# Designing a nanobody against an ArsR family regulator

The target is a bacterial DNA-binding transcriptional regulator of the ArsR family.

Target sequence: MTNEILSHPVDLAHPNCEEITLTQVLFALSDPSRLEIVRQLDDGPLEMARCHLSDPNVPKSTRSHLMKVLRESGVVWNKPNGRGRLLSLRREELDQRFPGLLDAVLNVAKG

Starting nanobody, numbered sequentially along the chain: QVQLVESGGGLVQAGGSLRLSCAASRYITDYKVMAWFRRAPGKEREFVAAIFVKREYPYYADSVKGRFTISRDHAKNTVSLQMNSLRPEDTAVYYCAIMLRRRTVTRPESYDYWGQGTRVTVSA

Here is the predicted structure of the unmutated complex.
Amino acid sequence: MTNEILSHPVDLAHPNCEEITLTQVLFALSDPSRLEIVRQLDDGPLEMARCHLSDPNVPKSTRSHLMKVLRESGVVWNKPNGRGRLLSLRREELDQRFPGLLDAVLNVAKG
Amino acid sequence: QVQLVESGGGLVQAGGSLRLSCAASRYITDYKVMAWFRRAPGKEREFVAAIFVKREYPYYADSVKGRFTISRDHAKNTVSLQMNSLRPEDTAVYYCAIMLRRRTVTRPESYDYWGQGTRVTVSA
């Protein structure tokens, strides 16, 4: 038994596509900090370490909670990438489940 | 004016390499993704590779991962596809495409502008 094959990065739980609900998505998008994260990911996948909030005083525990809500709602993939984690929007699934929703939120929220 | 111009196609033997280029018109400066698709005879267009232009983050179809590399020259507004370890199955017309607003990257319907295509032939 080789340790290299058995040494996997920790996979966090994500809802299946059919488990994603409108109210959970709307809740996830209803917070200014979570929306700020989602906007960064609209420009493509981003390493978690490089994802920043404009408020530098946000505690690590608050940042961790923001990421957990985004992951558990089905809005964001949070997957292993080397020694770190890669964040990306679940764009294909959100567009399939809720056509036009994410576009409407992101276009209006820029204002 | 020509919006997207592909170059670099040609005939190459299996195991060889080619580098494709796509130059976007300077009038197309505000876009999210630039991608390559390909079409083999009798088949539908198939996703090959994409780059999220702001993050410069590449994304590849499984069939080309590890063999193809997409990269961007921001100053020249060009995107390149370095194709190594070519196989006869890579024979196709390769198309460059641009997505203006974020949509599903792997679907041709997501893309707003398309090049004319450049032919790649890989002989056994």
């Amino acid at each position: 038994m080789t340790n290299e094959i058995l040494s996997h990065p920790v996979d966090l739980a994500h809802p299946n596509c059919e488990e994603i609900t409108l109210t959970q998505v709307l809740f996830a998008l209803s917070d200014p900090s979570r929306l700020e994260i989602v906007r960064q990911l609209d420009d493509g996948p981003l390493e978690m370490a490089r994802c920043h909030l404009s408020d530098p005083n946000v505690p690590k525990s608050t940042r961790s909670h923001l990421m957990k809500v985004l992951r558990e709602s089905g809005v964001v993939w949070n997957k292993p990438n080397g020694r770190g984690r890669l964040l990306s929007l679940r764009r294909e699934e959100l567009d399939q489940r809720f056509p036009g929703l994410l576009d409407a939120v992101l276009n209006v929220a820029k204002g | 004016q020509v919006q997207l111009v592909e170059s670099g196609g040609g005939l190459v033997q299996a195991g060889g390499s080619l580098r494709l280029s796509c130059a976007a018109s300077r009038y197309i400066t505000d876009y999210k993704v630039m991608a390559w698709f390909r079409r083999a005879p009798g088949k539908e267009r198939e996703f090959v590779a994409a780059i999220f232009v702001k993050r410069e983050y590449p994304y590849y179809a499984d069939s080309v991962k590890g063999r193809f590399t997409i990269s961007r020259d921001h100053a020249k507004n060009t995107v390149s596809l370095q194709m190594n370890s070519l196989r006869p199955e890579d024979t196709a017309v390769y198309y460059c495409a641009i997505m203006l607003r974020r949509r599903t990257v792997t679907r041709p319907e997501s893309y707003d502008y398309w090049g004319q295509g450049t032919r790649v032939t890989v002989s056994a």

All structures and binding effects described here are computed predictions, and none has been measured.

## Basic residues of CDR2 and CDR3

What happens when the binder gives up two neighboring positive charges in CDR2, through K54A and R55L? The pair is predicted to diminish binding, so the starting design remains the reference, the best design so far and the one on which the next variant is built. In it, K54 forms a salt bridge with target D43, while R55 hydrogen-bonds to the backbone of target Q40 and lies against D43, G44 and L46. Alanine and leucine side chains can make neither polar interaction, and the variant cannot be placed reliably on the target. Either edit, or both, could be responsible.

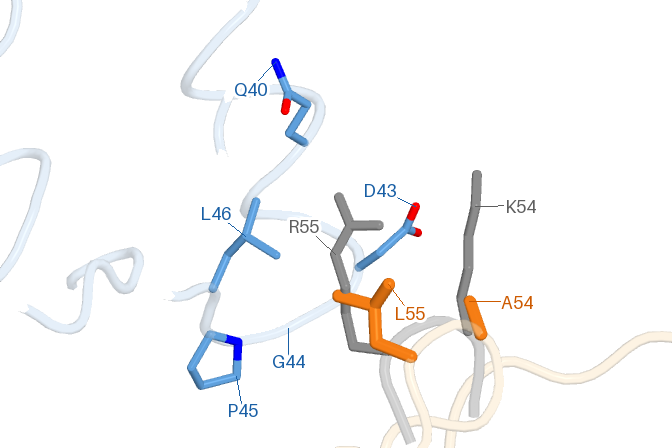
K54A and R55L near target Q40, D43, G44, P45 and L46, with old side chains in gray, new ones in orange and target residues in blue. Throughout, dashed lines are the polar contacts of just the one model drawn; only those that persist from model to model count as bonds in the text.

Can a polar but uncharged residue stand in for that lysine, as in K54N? Computed binding goes down, and K54 stays. Asparagine is shorter than lysine and cannot form its salt bridge with target D43. The variant has no dependable pose to inspect, but the result suggests that this charge pair helps anchor CDR2.

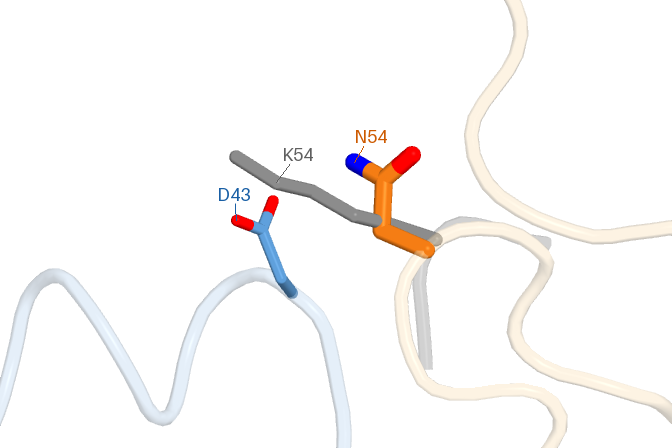
K54N beside target D43.

What about exchanging one positive residue for another in CDR3, with R102K? This edit is disfavored by the calculation and is not kept. In the reference, R102 rests against target D42 and R91, and its backbone hydrogen-bonds to R91. With lysine, no convincing bound arrangement emerges. Positive charge alone apparently does not reproduce what arginine does in this version of the loop.

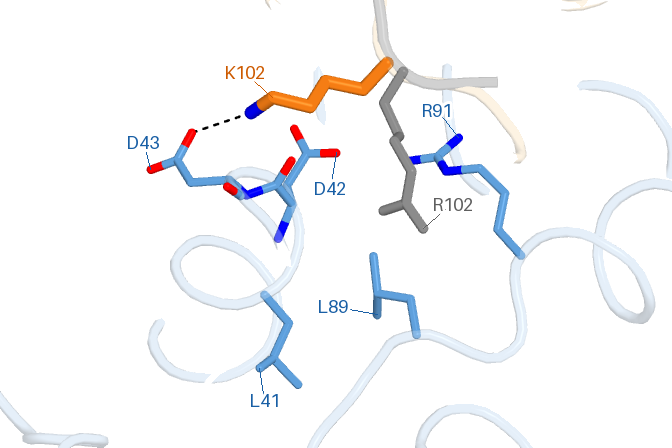
R102K with target L41, D42, D43, L89 and R91.

## CDR2 tyrosines and the middle of CDR3

How does the binder respond to Y57F in CDR2 together with R103G in CDR3? The combination is predicted to boost binding and becomes the reference. F57 covers target P45 and L86 just as tyrosine does, so the hydroxyl seems dispensable on this nonpolar patch. Binder position 103 only grazes target R91, before and after.

The contacts change next door, where binder R102 loses its backbone hydrogen bond to R91 but gains salt bridges with target D42 and D103. Glycine may let the loop settle differently, although the contributions of the two edits cannot be separated.

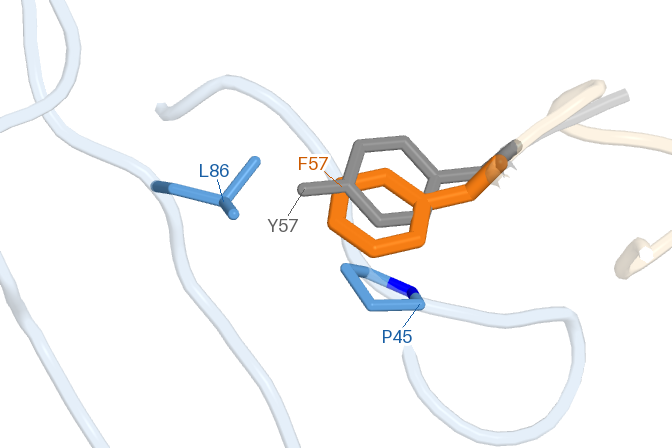
Y57F against target P45 and L86.

And if another CDR2 tyrosine becomes a branched aliphatic residue, through Y59I? Computed binding goes up, and the edit is carried forward. Y59 touches target P45, whereas I59 makes no persistent contact with the target. Elsewhere, binder R55 gains a hydrogen bond to the backbone of target D43 and stops packing against G44, and binder R102 loses its salt bridge with target D103. These mixed changes do not clearly explain the gain.

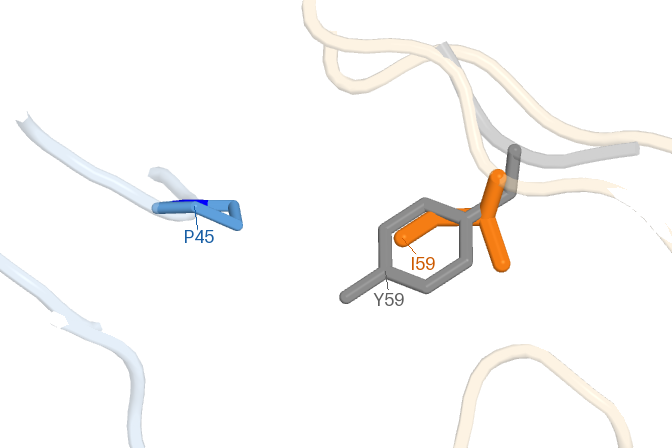
Y59I next to target P45.

What follows from placing opposite charges side by side in CDR3, with G103R and T104D? The variant is inferior by the score, and both edits are dropped. The restored binder R103 forms a salt bridge with target D103. However, T104 had been lying against target E92 and hydrogen-bonding to D95, and aspartate loses that bond while bringing a negative charge close to E92. The salt bridge from binder R102 to target D42 also disappears, as do contacts of binder F52 and R55 with D43. Repulsion at E92 is a plausible cost, though neither edit is tested alone.

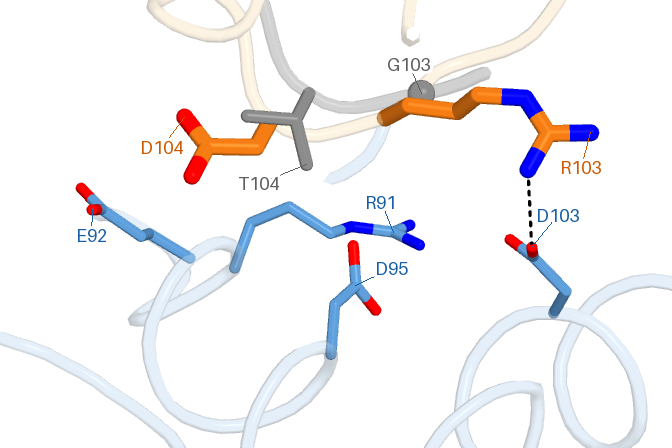
G103R and T104D among target R91, E92, D95 and D103.

## Binder positions 55 and 104

What does the shorter, uncharged side chain of R55N do in CDR2? It is predicted to be neutral, so the reference keeps arginine. R55 hydrogen-bonds to the target backbone at Q40, D43 and G44 and leans on L46. Asparagine instead bonds to the backbone of G44 and P45, while binder R107 gains a salt bridge with target E92. One set of contacts seems to substitute for the other, which suggests that position 55 does not need a charge.

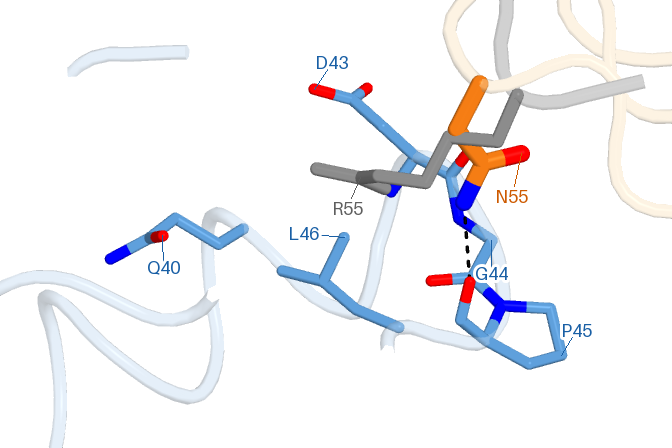
R55N along target Q40, D43, G44, P45 and L46.

How does a nonpolar side chain fare in CDR3, with T104L? Computed binding is about unchanged, and so the reference stands. Leucine gives up threonine's hydrogen bond to target D95 but lies against R91 as well as E92. These charged helix residues have nonpolar carbon stems, and packing against them may offset the lost bond.

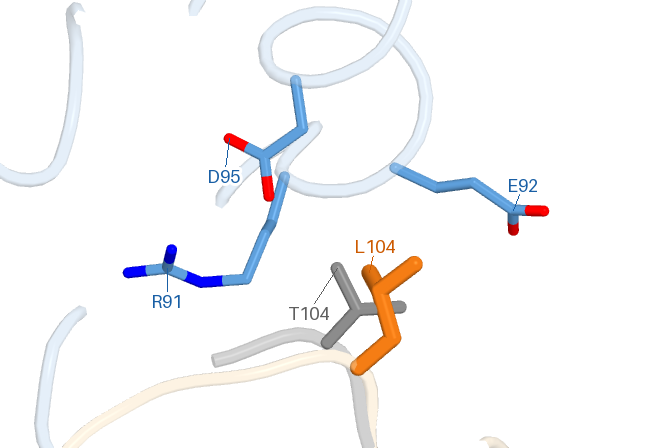
T104L facing target R91, E92 and D95.

Now suppose T104L is combined with R55Y: what changes? This variant is favored by the calculation, and both edits enter the reference. Y55 keeps a hydrogen bond to the backbone of target Q40 and spreads over D43, G44 and L46, while L104 again meets R91 and E92. Binder R107 gains a salt bridge with target E92, and binder R102 no longer packs against target D103.

Since T104L alone makes little difference, the gain points to R55Y, at least in the presence of L104. Tyrosine probably suits this site because it offers both a hydrogen-bond donor and a flat ring to cover the loop.

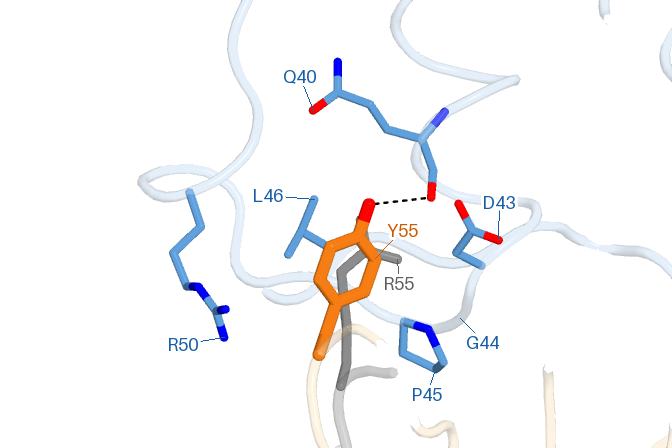
R55Y with target Q40, D43, G44, P45, L46 and R50.

## CDR3 and the target helices

What is the effect of giving the CDR3 glycine a side chain, through G103L? It is predicted to be strongly deleterious, and the reference keeps glycine. The leucine only brushes target R91 and D103. Meanwhile, binder R102 loses its salt bridge with target D42 and its packing against R91, bonding to the backbone of L41 instead. Binder K32 also loses a hydrogen bond to the D42 backbone. Leucine appears to disturb its neighbor without finding a seat of its own.

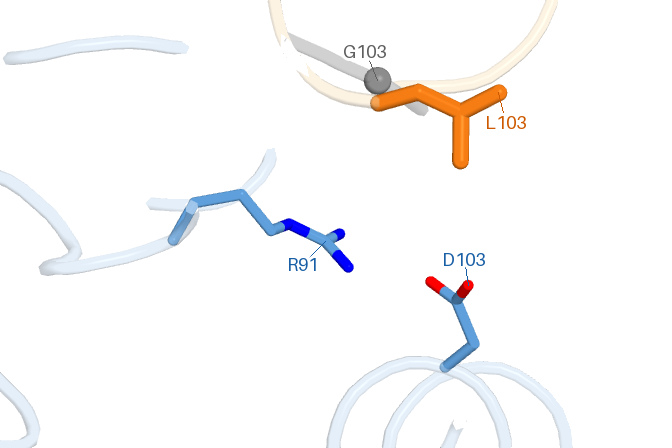
G103L near target R91 and D103.

What if G103L comes together with R102G? Computed binding goes up, and the pair is carried forward. Glycine surrenders the arginine's contacts with target D42, R91, L106 and N107. In exchange, binder L103 nestles against target R91, D95 and L102, and its backbone hydrogen-bonds to R91. Binder F52 also reaches R91. Binder K32 now packs against target D42, close to the like charge of R91, and loses its salt bridge with D43, while binder R107 loses its bridge with target E92.

The same leucine thus has very different predicted effects depending on its neighbor. A reasonable inference is that glycine at binder position 102 supplies the room or flexibility that L103 needs to reach the helices.

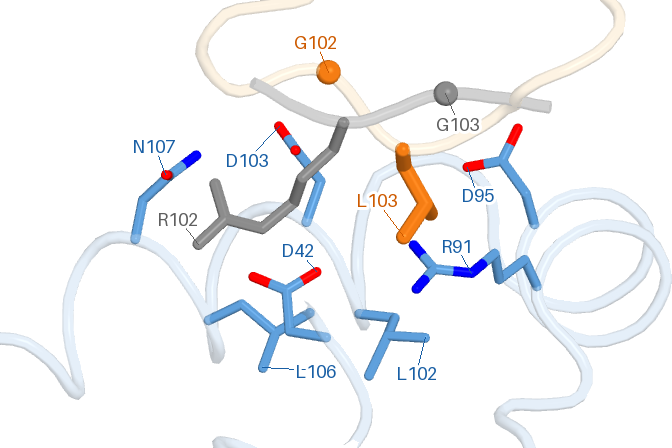
R102G and G103L with target D42, R91, D95, L102, D103, L106 and N107.

## The aromatic face of CDR2

How do two new tyrosines, F52Y in CDR2 and L104Y in CDR3, affect the design? They are predicted to diminish binding greatly, and neither is kept. Y52 still lies on target D43, G44 and P45 but lacks phenylalanine's contact with R91. Y104 keeps E92 and D95 and adds a hydrogen bond to D95, yet it also leaves R91. Binder L103 loses its backbone bond to that same residue. A weakened hold around target R91 may outweigh the new polar contacts, which include a salt bridge from binder R107 to target E92, but the blame cannot be assigned to one edit.

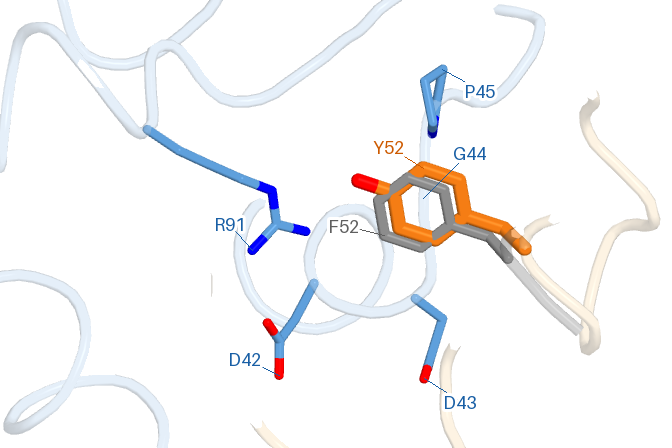
F52Y beside target D42, D43, G44, P45 and R91.

What happens when two CDR2 rings are replaced, through Y55T and F57M? The variant is far inferior by the score, so both rings stay. T55 bonds to the backbone of target D43 and touches G44 and P45, but it lacks tyrosine's reach to Q40 and L46. M57 retains target P45 and loses L86. Although binder L103 gains contact with target D103, uncovering the two target leucines is a likely cost of the pair.

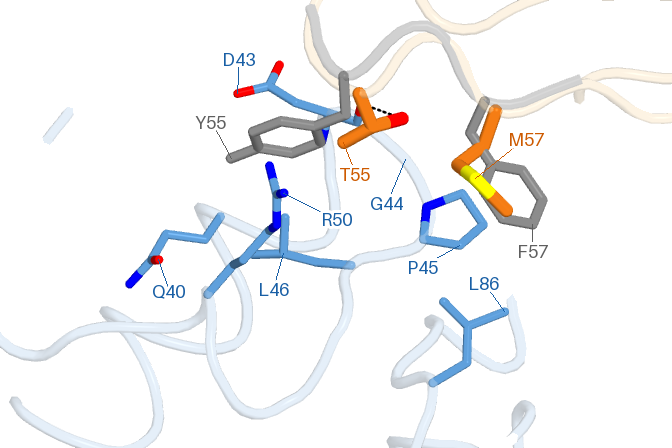
Y55T and F57M with target Q40, D43, G44, P45, L46, R50 and L86.

## Charges in CDR1 and CDR3

Can an aromatic ring take the place of the CDR1 lysine, as in K32Y? Computed binding falls steeply, and the lysine is retained. In the reference, K32 lies against target D42 and forms a salt bridge with it. Tyrosine cannot supply that charge, and the variant finds no trustworthy pose. The lost bridge, the added bulk or both may be at fault.

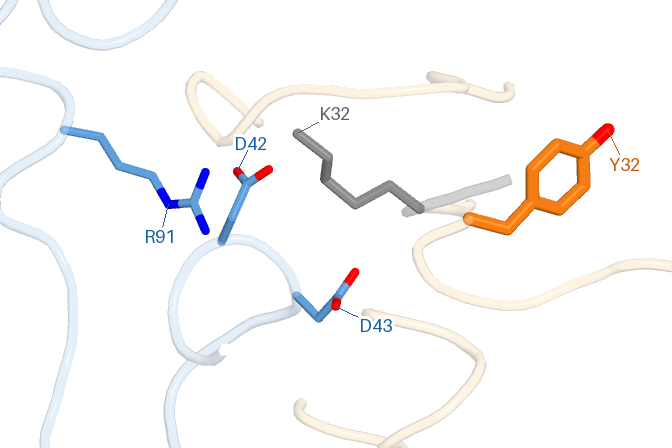
K32Y laid onto the reference pose, with target D42, D43 and R91.

What about reversing that charge with K32D, alongside F52Y? The calculation strongly disfavors this variant, leaving the reference unchanged. K32 sits near the positive target R91, which might seem to invite an acid, but aspartate would also confront D42, the lysine's salt-bridge partner. No reliable complex is obtained to check this. F52Y alters the ring that covers target D43 to P45 and R91, and it may share the responsibility.

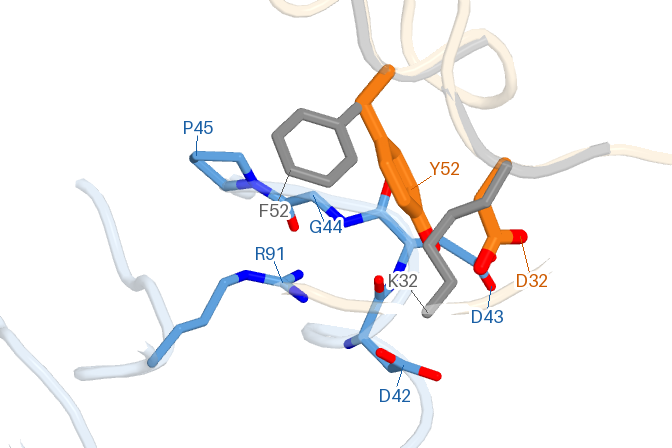
K32D and F52Y laid onto the reference pose, with target D42, D43, G44, P45 and R91.

How does CDR3 take R101K together with L103D? The pair is predicted to be highly deleterious and is not adopted. Binder R101 makes only glancing contact with target D103 and N107, whereas binder L103 is seated against target R91, D95 and L102. Aspartate would replace that nonpolar packing with a negative charge near D95. This makes L103D the likelier cause, but the edits are not separated and the variant's position on the target is uncertain.

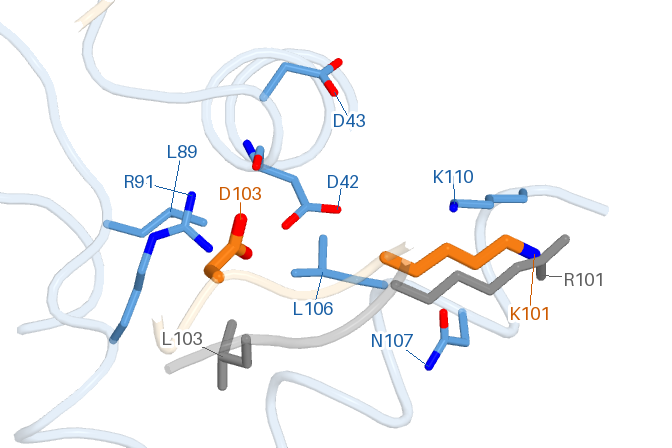
R101K and L103D laid onto the reference pose, with target D42, D43, L89, R91, L106, N107 and K110.

## The whole interface

The best design carries R55Y, Y57F, Y59I, R102G, R103L and T104L relative to the start. Its predicted binding is far better than that of the starting nanobody, and its interface is modelled with confidence.

Final sequence: QVQLVESGGGLVQAGGSLRLSCAASRYITDYKVMAWFRRAPGKEREFVAAIFVKYEFPIYADSVKGRFTISRDHAKNTVSLQMNSLRPEDTAVYYCAIMLRGLLVTRPESYDYWGQGTRVTVSA

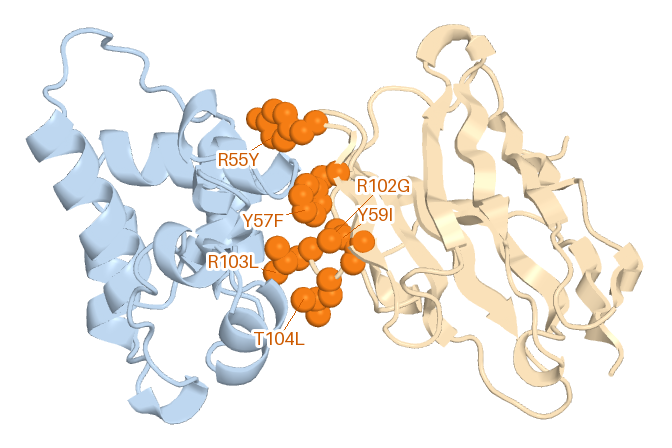
The final complex, with the target in pale blue, the binder in pale orange and side chains that differ from the start as orange spheres.

What, then, does this target want from a binder? The predictions favor lysines at binder positions 32 and 54, paired with target D42 and D43. They favor aromatic cover for the target surface from D43 to L46 and for nearby L86, supplied by binder F52, Y55 and F57, with Y55 also bonding to the backbone of target Q40. Isoleucine is preferred to tyrosine at binder position 59, for reasons the contacts leave open. In CDR3, the predictions favor leucines at 103 and 104 against the target helix bearing R91, E92 and D95, provided that glycine precedes them at 102.

The calculations argue against removing either lysine and against putting L103 next to R102 in the binder. With less certainty, because the edits come in pairs, they also argue against acids at binder positions 32, 103 and 104, tyrosines at 52 and 104, and giving up the rings at 55 and 57.